Designing a minibinder for the ribosomal silencing factor RsfS

Target, RsfS from a Hydrogenedentes bacterium: MLRIGTIAADYKAIDLRAYDVRDLTLIADSFVICSAASEPQFKAIANGIRDRMKKAGVRLLRSEGEPRGGWRVLDYGIVIVHIFREEARAFYDLDGLWGDAPAIDLGSSEKPER

Starting minibinder: SEEIDERLAEILNELFEKYKELREKPRDKETIKEMKEVVDEIKYYVDLLEDRGVLSYIDYIYYESIKAYYERVKKRQ

Here is the predicted structure of the unmutated complex.
Amino acid sequence: MLRIGTIAADYKAIDLRAYDVRDLTLIADSFVICSAASEPQFKAIANGIRDRMKKAGVRLLRSEGEPRGGWRVLDYGIVIVHIFREEARAFYDLDGLWGDAPAIDLGSSEKPER
Amino acid sequence: SEEIDERLAEILNELFEKYKELREKPRDKETIKEMKEVVDEIKYYVDLLEDRGVLSYIDYIYYESIKAYYERVKKRQ
């Protein structure tokens, strides 16, 4: 999970948040949610996460982009990554739906640890 | 047919919008009752689209998010 947050930050993902949902749903243990400012950035974040997680030996179980636009899902089983265009993020408001779940601090994950 | 599946998905999206509007209302007993009714309707169409093999994973996740939220709202009643 911290690895996904670091990758998303490296690709300049906007408003990167994570929620611990393991006690609230069976879908996953956590959701990582972020925004992209443009379609190229949207693709770069998604591809970057996929490539670096594959190198780390973490299997992608499912990926889907919605034809209604602006929401990409990368399902790694215990963590699901949600990549949004800003308009779609506001419309679906997963942050509101999961906002009372414990937040996971991703802020310190941007700095390399030794 | 594809036309029927598209109309079912449109109905589901309308229900998603209705639930979104209810979330912005005060949490009184009537609103919570309306939220339950909409969640039940959403489930009906989600199950129908799933049985027809055309439920998107994004709609499934969104439904699961709505359901989990409603259960927490209900517990605070």

All structures and outcomes here are computed, with each substitution judged by how a model rates the predicted interface rather than by measurement.

Round 1. What happens when the binder takes E to D at position 17, R to L at position 23 and R to L at position 72?

Prediction: the set is deleterious, and the starting design remains the incumbent. In the binder's first helix, D17 only grazes target F91, and L23 loses the arginine's salt bridge to target D93. In the third helix, L72 still touches target D100 but gives up a salt bridge to it and a hydrogen bond to the target's L97 backbone. Leucine can supply neither bond, though the blame cannot be divided among the substitutions.

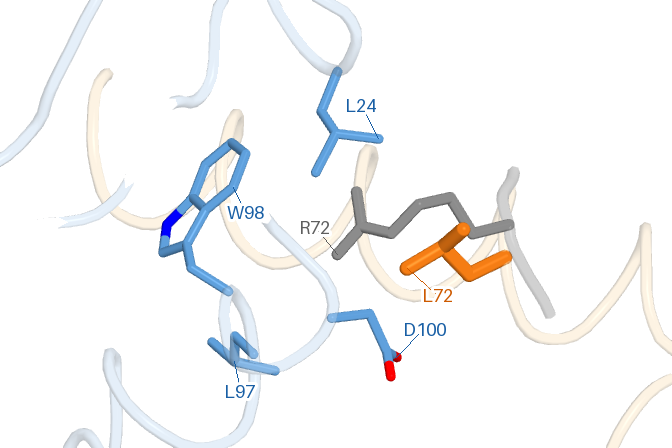
R to L at position 72 near target L24, L97 and D100, with the old side chain gray, the new one orange and target residues blue. The close-ups each come from a single predicted structure, whose polar contacts are dashed; the discussion ignores those that don't recur across predictions.

Round 2. How does the third helix respond to I to E at position 58?

Prediction: the modelled interface deteriorates. The isoleucine lies against target strand residues W71 and V73, with a backbone hydrogen bond to target E64. Glutamate keeps only W71 of these and brings its negative charge close to target E64, while binder Y57 also loses its backbone bond there. Repulsion and poorer nonpolar contact are the likely causes.

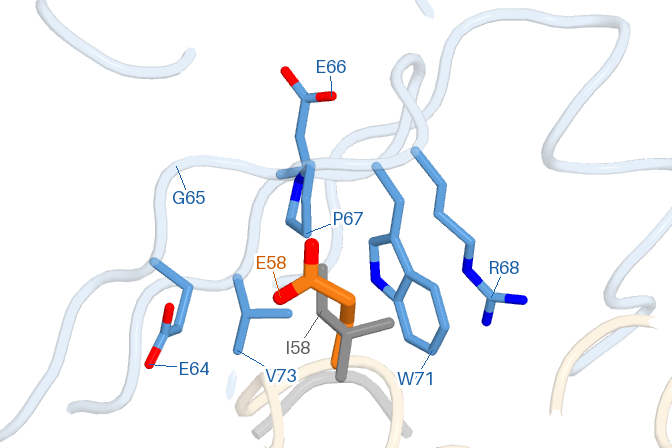
I to E at position 58, with target E64, W71 and V73.

Round 3. What follows from Y to D at position 57, I to V at position 58 and R to Q at position 72?

Prediction: this is a poorer binder than the incumbent. Binder Y57 spans target R62, E64, V73 and D75, hydrogen bonding to D75. Aspartate gains a salt bridge to R62, but abandons V73 and D75 and sits near the like charge of target E64. Binder V58 loses target V73, and Q72 lacks the arginine's salt bridge and hydrogen bond. The new charge pair apparently cannot offset these combined losses.

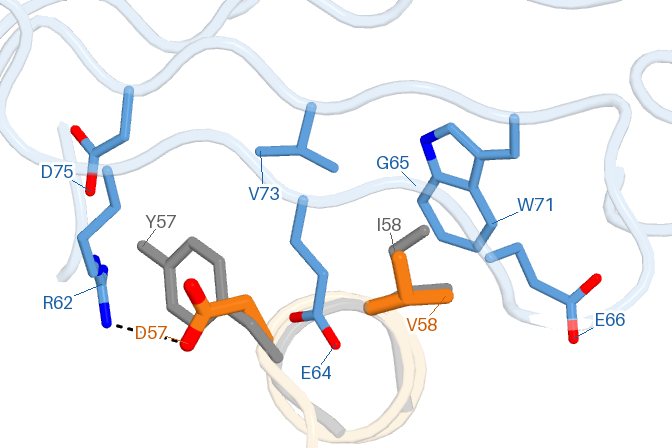
Y to D at position 57 and I to V at position 58, with target R62, E64, V73 and D75.

Round 4. What does R to M at position 23 do by itself?

Prediction: it is neutral, so the incumbent stays. Methionine gives up the salt bridge to target D93 but still rests against target L97. Meanwhile, binder Y62 gains contact with target L94 and a hydrogen bond to the target's Y92 backbone, and binder I66 reaches L97. The salt bridge seems dispensable, at least with these compensations.

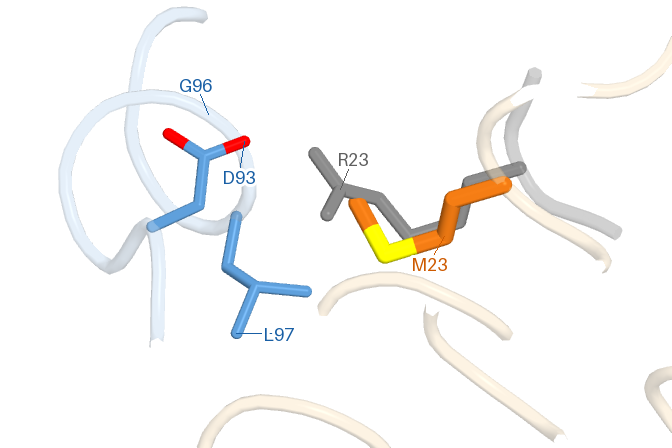
R to M at position 23, with target D93, G96 and L97.

Round 5. What is the effect of Y to W at position 69, in the third helix?

Prediction: the substitution is harmless but brings no gain, and it is not kept. Both rings lean on target L97, and the larger one finds no additional partner.

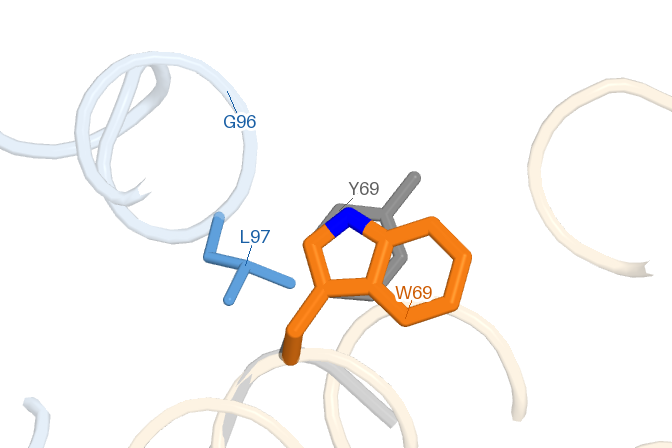
Y to W at position 69, with target G96 and L97.

Round 6. How about D to E at position 59, in the same helix?

Prediction: the modelled interface is about the same, and the incumbent stands. Neither acid makes lasting contact with the target, which probably explains why the extra length matters so little.

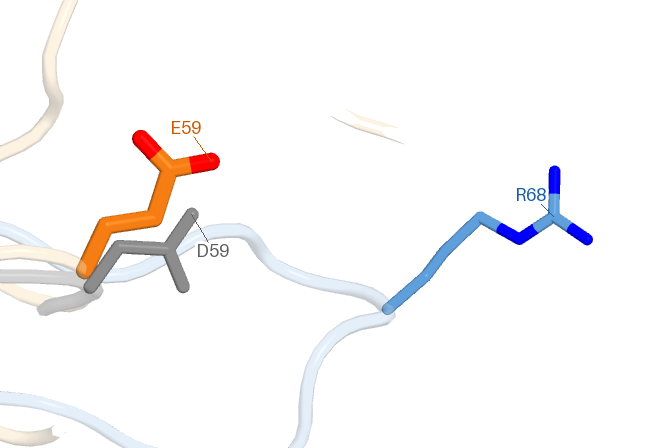
D to E at position 59, with target R68.

Round 7. How does the first helix fare with E to I at position 17, K to M at position 20 and R to F at position 23?

Prediction: the set is beneficial, and this design becomes the incumbent. Binder I17 keeps the contact with target F91, M20 shifts from F91 to target L97, and F23 trades the D93 salt bridge for a place against target G96 and L97. Nonpolar side chains plausibly suit this greasy helical patch better than charged ones, though no single substitution can claim the credit. Binder Y62 and I66 gain the same contacts as in neutral round 4, so those alone are unlikely to explain it.

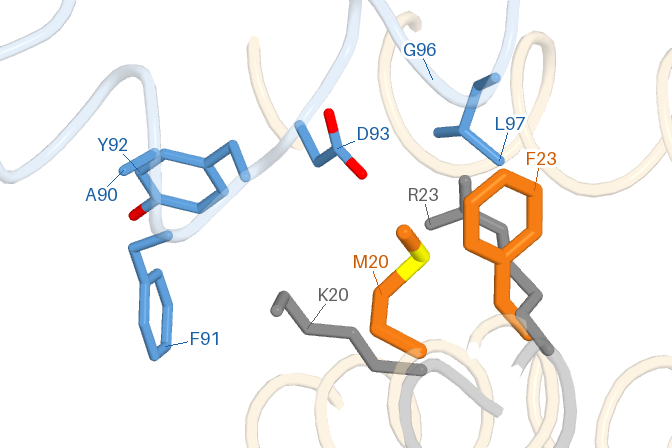
R to F at position 23 and K to M at position 20, with target F91, D93, G96 and L97.

Round 8. What comes of Y to H at position 57?

Prediction: the substitution is neutral and is not adopted. Histidine touches less of the target's strands, but retains contact with R62, the backbone hydrogen bond to E64 and the hydrogen bond to D75. A smaller ring that can still donate a hydrogen bond appears sufficient.

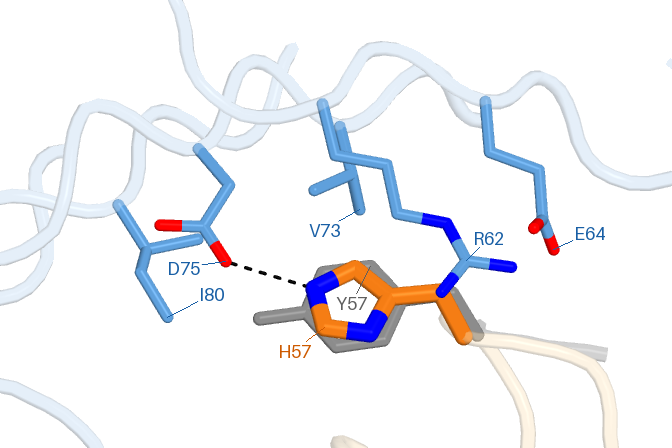
Y to H at position 57, with target R62, E64 and D75.

Round 9. What if the third helix receives Y to R at position 57, A to P at position 68 and R to E at position 72?

Prediction: the combination is severely harmful. The model cannot place the binder reliably, so there are no new contacts to interpret. Proline may disrupt the helix where A68 meets target W98, glutamate may repel target D100, and arginine may clash in charge with target R62. These are inferences from chemistry alone.

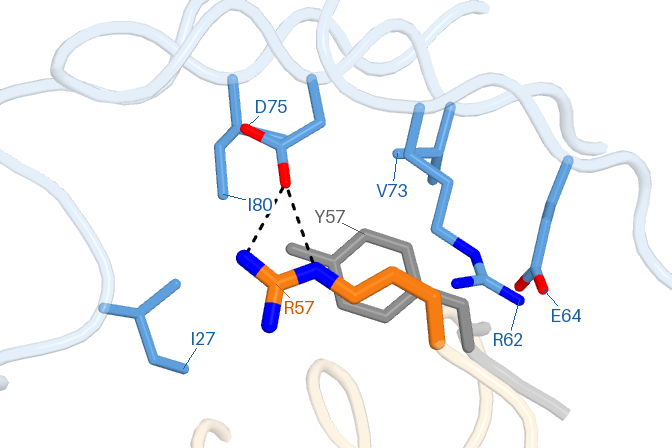
Y to R at position 57, with target R62, E64 and D75.

Round 10. What results from I to V at position 17, Y to L at position 57 and Y to V at position 62?

Prediction: the modelled interface deteriorates, leaving the incumbent in place. Binder V17 still meets target F91, but L57 cannot hydrogen bond to target D75. Binder V62 keeps target W71 and Y92 while losing L94, L97 and the hydrogen bond to the Y92 backbone. The tyrosine at 62 links the target's strand and helical surfaces, a reach valine lacks, although its share of the loss is not isolated.

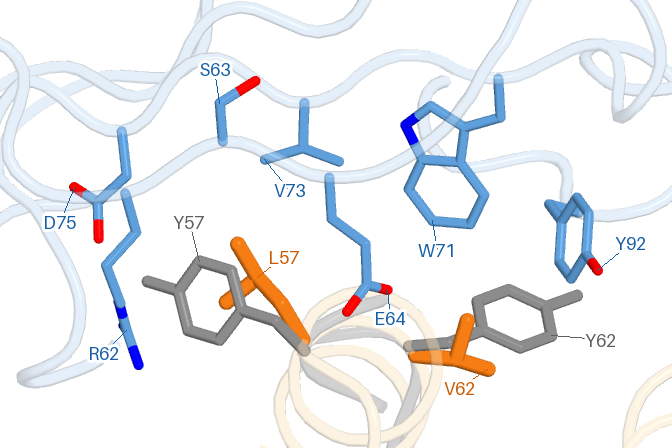
Y to L at position 57 and Y to V at position 62, with target W71, D75 and Y92.

Round 11. What does Y to F at position 19, in the first helix, change?

Prediction: it is helpful, and the design carrying F19 is the new incumbent. The substitution removes only a hydroxyl group, and either ring merely brushes target L97. The contacts do not explain the gain.

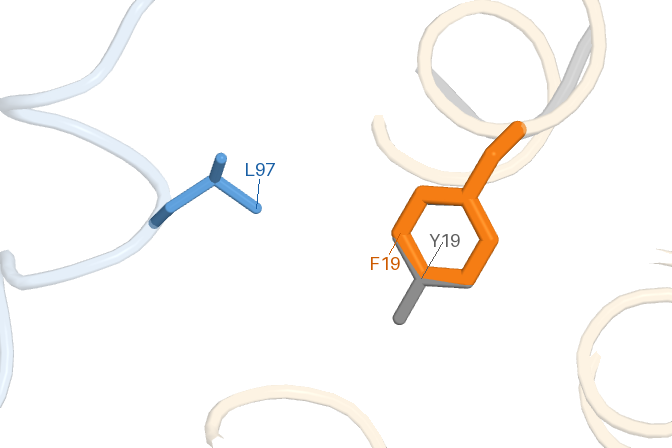
Y to F at position 19, with target L97.

Round 12. How do M to Q at position 20, F to V at position 23 and Y to W at position 69 act together?

Prediction: this is a much poorer binder. Binder Q20 leaves target L97 for F91, hydrogen bonding to its backbone, and V23 has no persistent target contact. Binder I66 loses L97 too, although F19 moves closer and W69 stays on it. Since W69 was neutral in an earlier design, suspicion falls on the thinner nonpolar cover from positions 20 and 23.

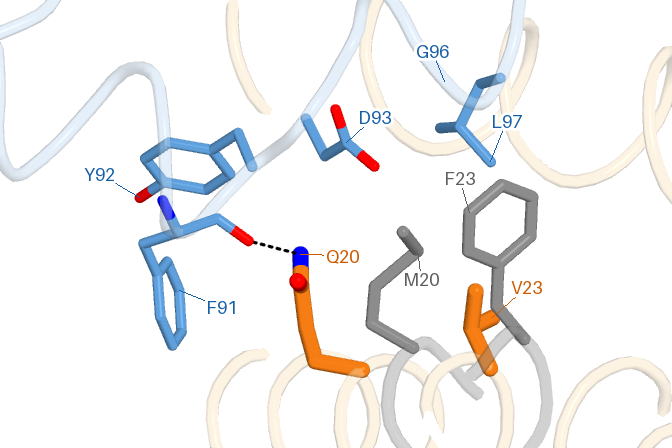
M to Q at position 20 and F to V at position 23, with target F91, G96 and L97.

Round 13. What happens with I to Y at position 58, Y to I at position 62 and E to L at position 64?

Prediction: the set is deleterious and is discarded. Binder Y58 spreads farther over the target and hydrogen bonds to its W71 backbone, replacing the backbone bond to target E64. Binder L64 touches target I27, as the glutamate did. Binder I62, like valine before it, loses target L94, L97 and the Y92 hydrogen bond, which may outweigh the added contact at 58.

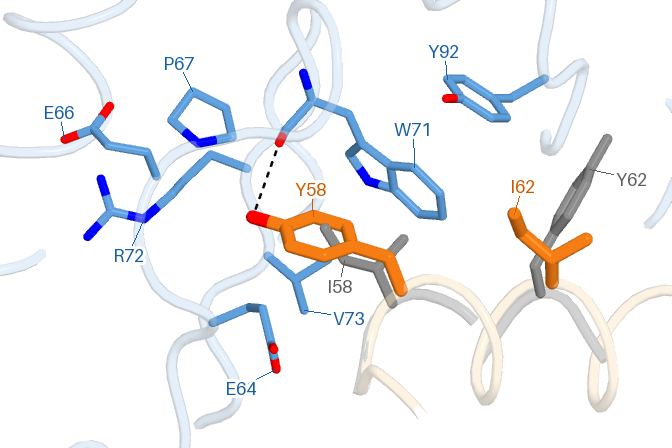
I to Y at position 58 and Y to I at position 62, with target E64, W71 and Y92.

Round 14. What about F to D at position 19, F to V at position 23 and R to W at position 76?

Prediction: together they are harmful, and the incumbent holds. Binder D19 makes no lasting target contact, V23 only skims target L97, and binder M20 and I66 both leave L97. At the end of the third helix, tryptophan cannot reproduce the arginine's salt bridge to target D100. Either region could account for the decline.

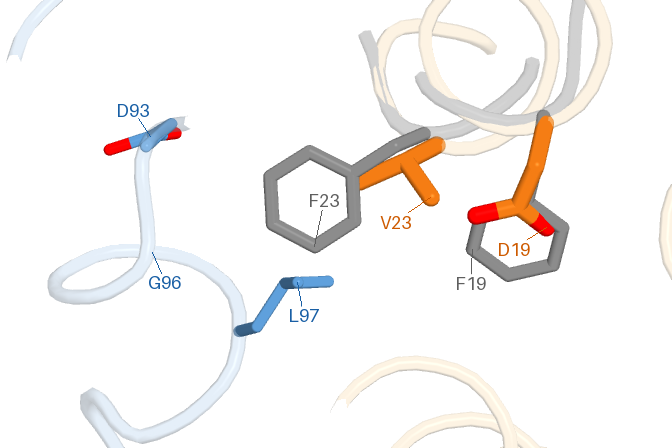
F to V at position 23 and F to D at position 19, with target G96 and L97.

Round 15. What is the effect of F to I at position 23 alone?

Prediction: it is neutral, and F23 stays. Isoleucine loses the ring's hold on target L97 and only lightly touches target D93 and G96, while binder M20 and I58 pick up contacts. An aromatic ring is apparently not required here, which cautions against blaming V23 alone for rounds 12 and 14.

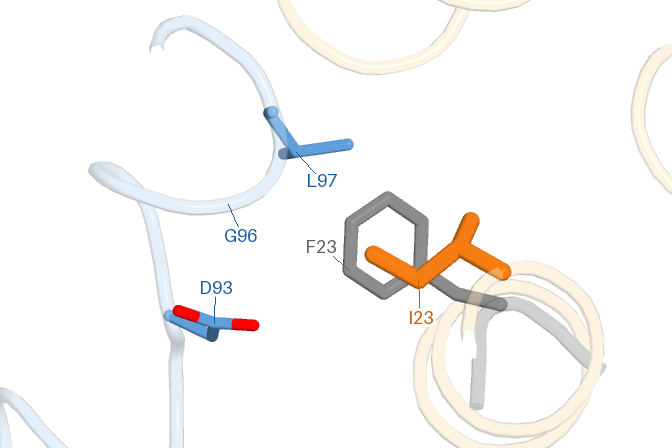
F to I at position 23, with target D93, G96 and L97.

Round 16. How does I to V at position 58 fare on its own?

Prediction: the modelled interface neither improves nor deteriorates appreciably, so I58 is retained. Valine exchanges target V73 for E66 but preserves contact with W71 and the backbone hydrogen bond to target E64. This suggests that the trouble in round 3 lay at positions 57 or 72.

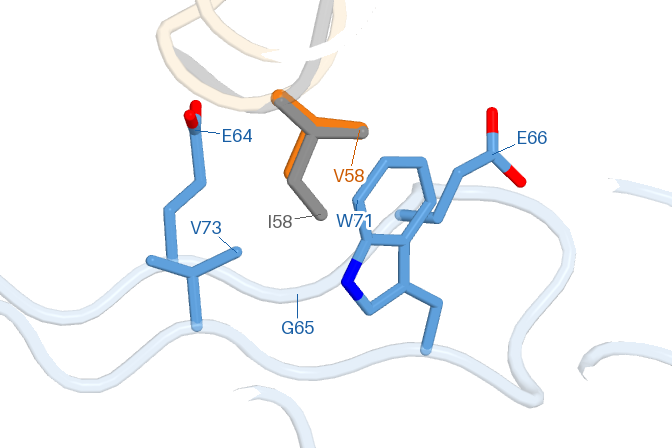
I to V at position 58, with target E64, E66, W71 and V73.

Round 17. What follows from D to T at position 28, Y to F at position 57 and I to V at position 61?

Prediction: the combination is harmless, without displacing the incumbent. Binder position 28 lies in a loop with no sustained target contact before or after. Binder F57 loses the hydrogen bond to target D75 but still lies across the strands, reaching target I80. Binder V61 moves from target V73, I80 and H82 to I27 and F31. A ring at 57 may matter more than its hydroxyl.

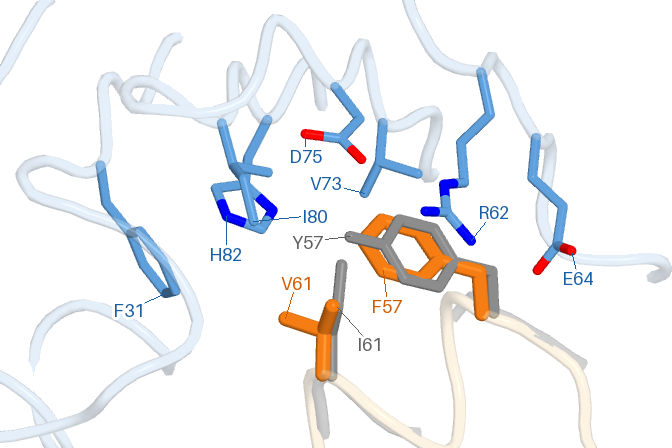
Y to F at position 57 and I to V at position 61, with target F31, R62, D75 and I80.

Round 18. What does S to R at position 56, in the loop before the third helix, do?

Prediction: it is neutral and is not carried forward. Serine just reaches target E64, whereas arginine settles against target P67 and forms no salt bridge. Binder I58 gains a contact while Y57 and I61 lose some, with no evident net benefit.

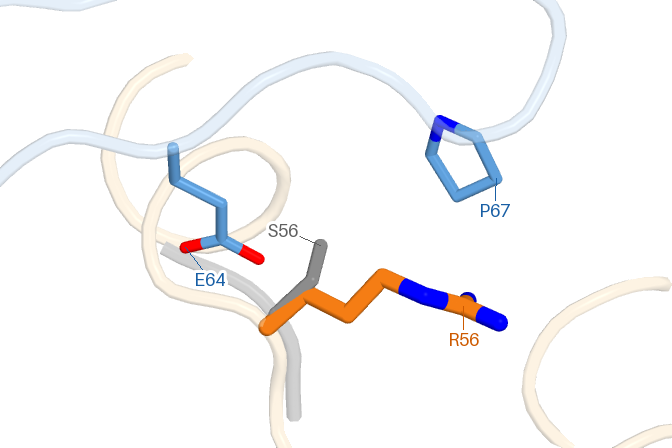
S to R at position 56, with target E64 and P67.

The best design is the incumbent from round 11, a far better predicted binder than the start, with a confidently modelled interface. It carries E to I at position 17, Y to F at position 19, K to M at position 20 and R to F at position 23.

Final minibinder: SEEIDERLAEILNELFIKFMELFEKPRDKETIKEMKEVVDEIKYYVDLLEDRGVLSYIDYIYYESIKAYYERVKKRQ

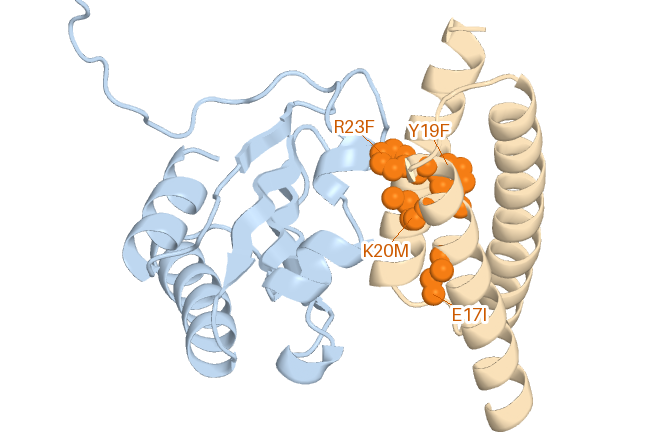
The whole final complex, with the target pale blue, the binder pale orange and the side chains that differ from the start as orange spheres.

The predictions favor a nonpolar first-helix face against target F91, G96 and L97, supplied together by binder I17, M20 and F23, with isoleucine also tolerated at 23. They prefer phenylalanine to tyrosine at 19, for reasons the contacts leave open.

Along the third helix, they favor a ring at 57 across target R62 and D75, isoleucine or valine at 58 against target W71, and a branched nonpolar side chain at 61. They also favor keeping binder Y62, which links target W71 to L97, and binder R72 and R76, which pair with target D100, although these were replaced only alongside other substitutions. Binder S65 and A68 meet target W98, while I66 and an aromatic residue at 69 help cover target L97.

The clearest thing to avoid is an acid at binder position 58, beside target E64. With less certainty, the predictions also disfavor proline within the third helix, aliphatic replacements for binder Y62, loss of the positive charges facing target D100, and combinations that uncover target L97.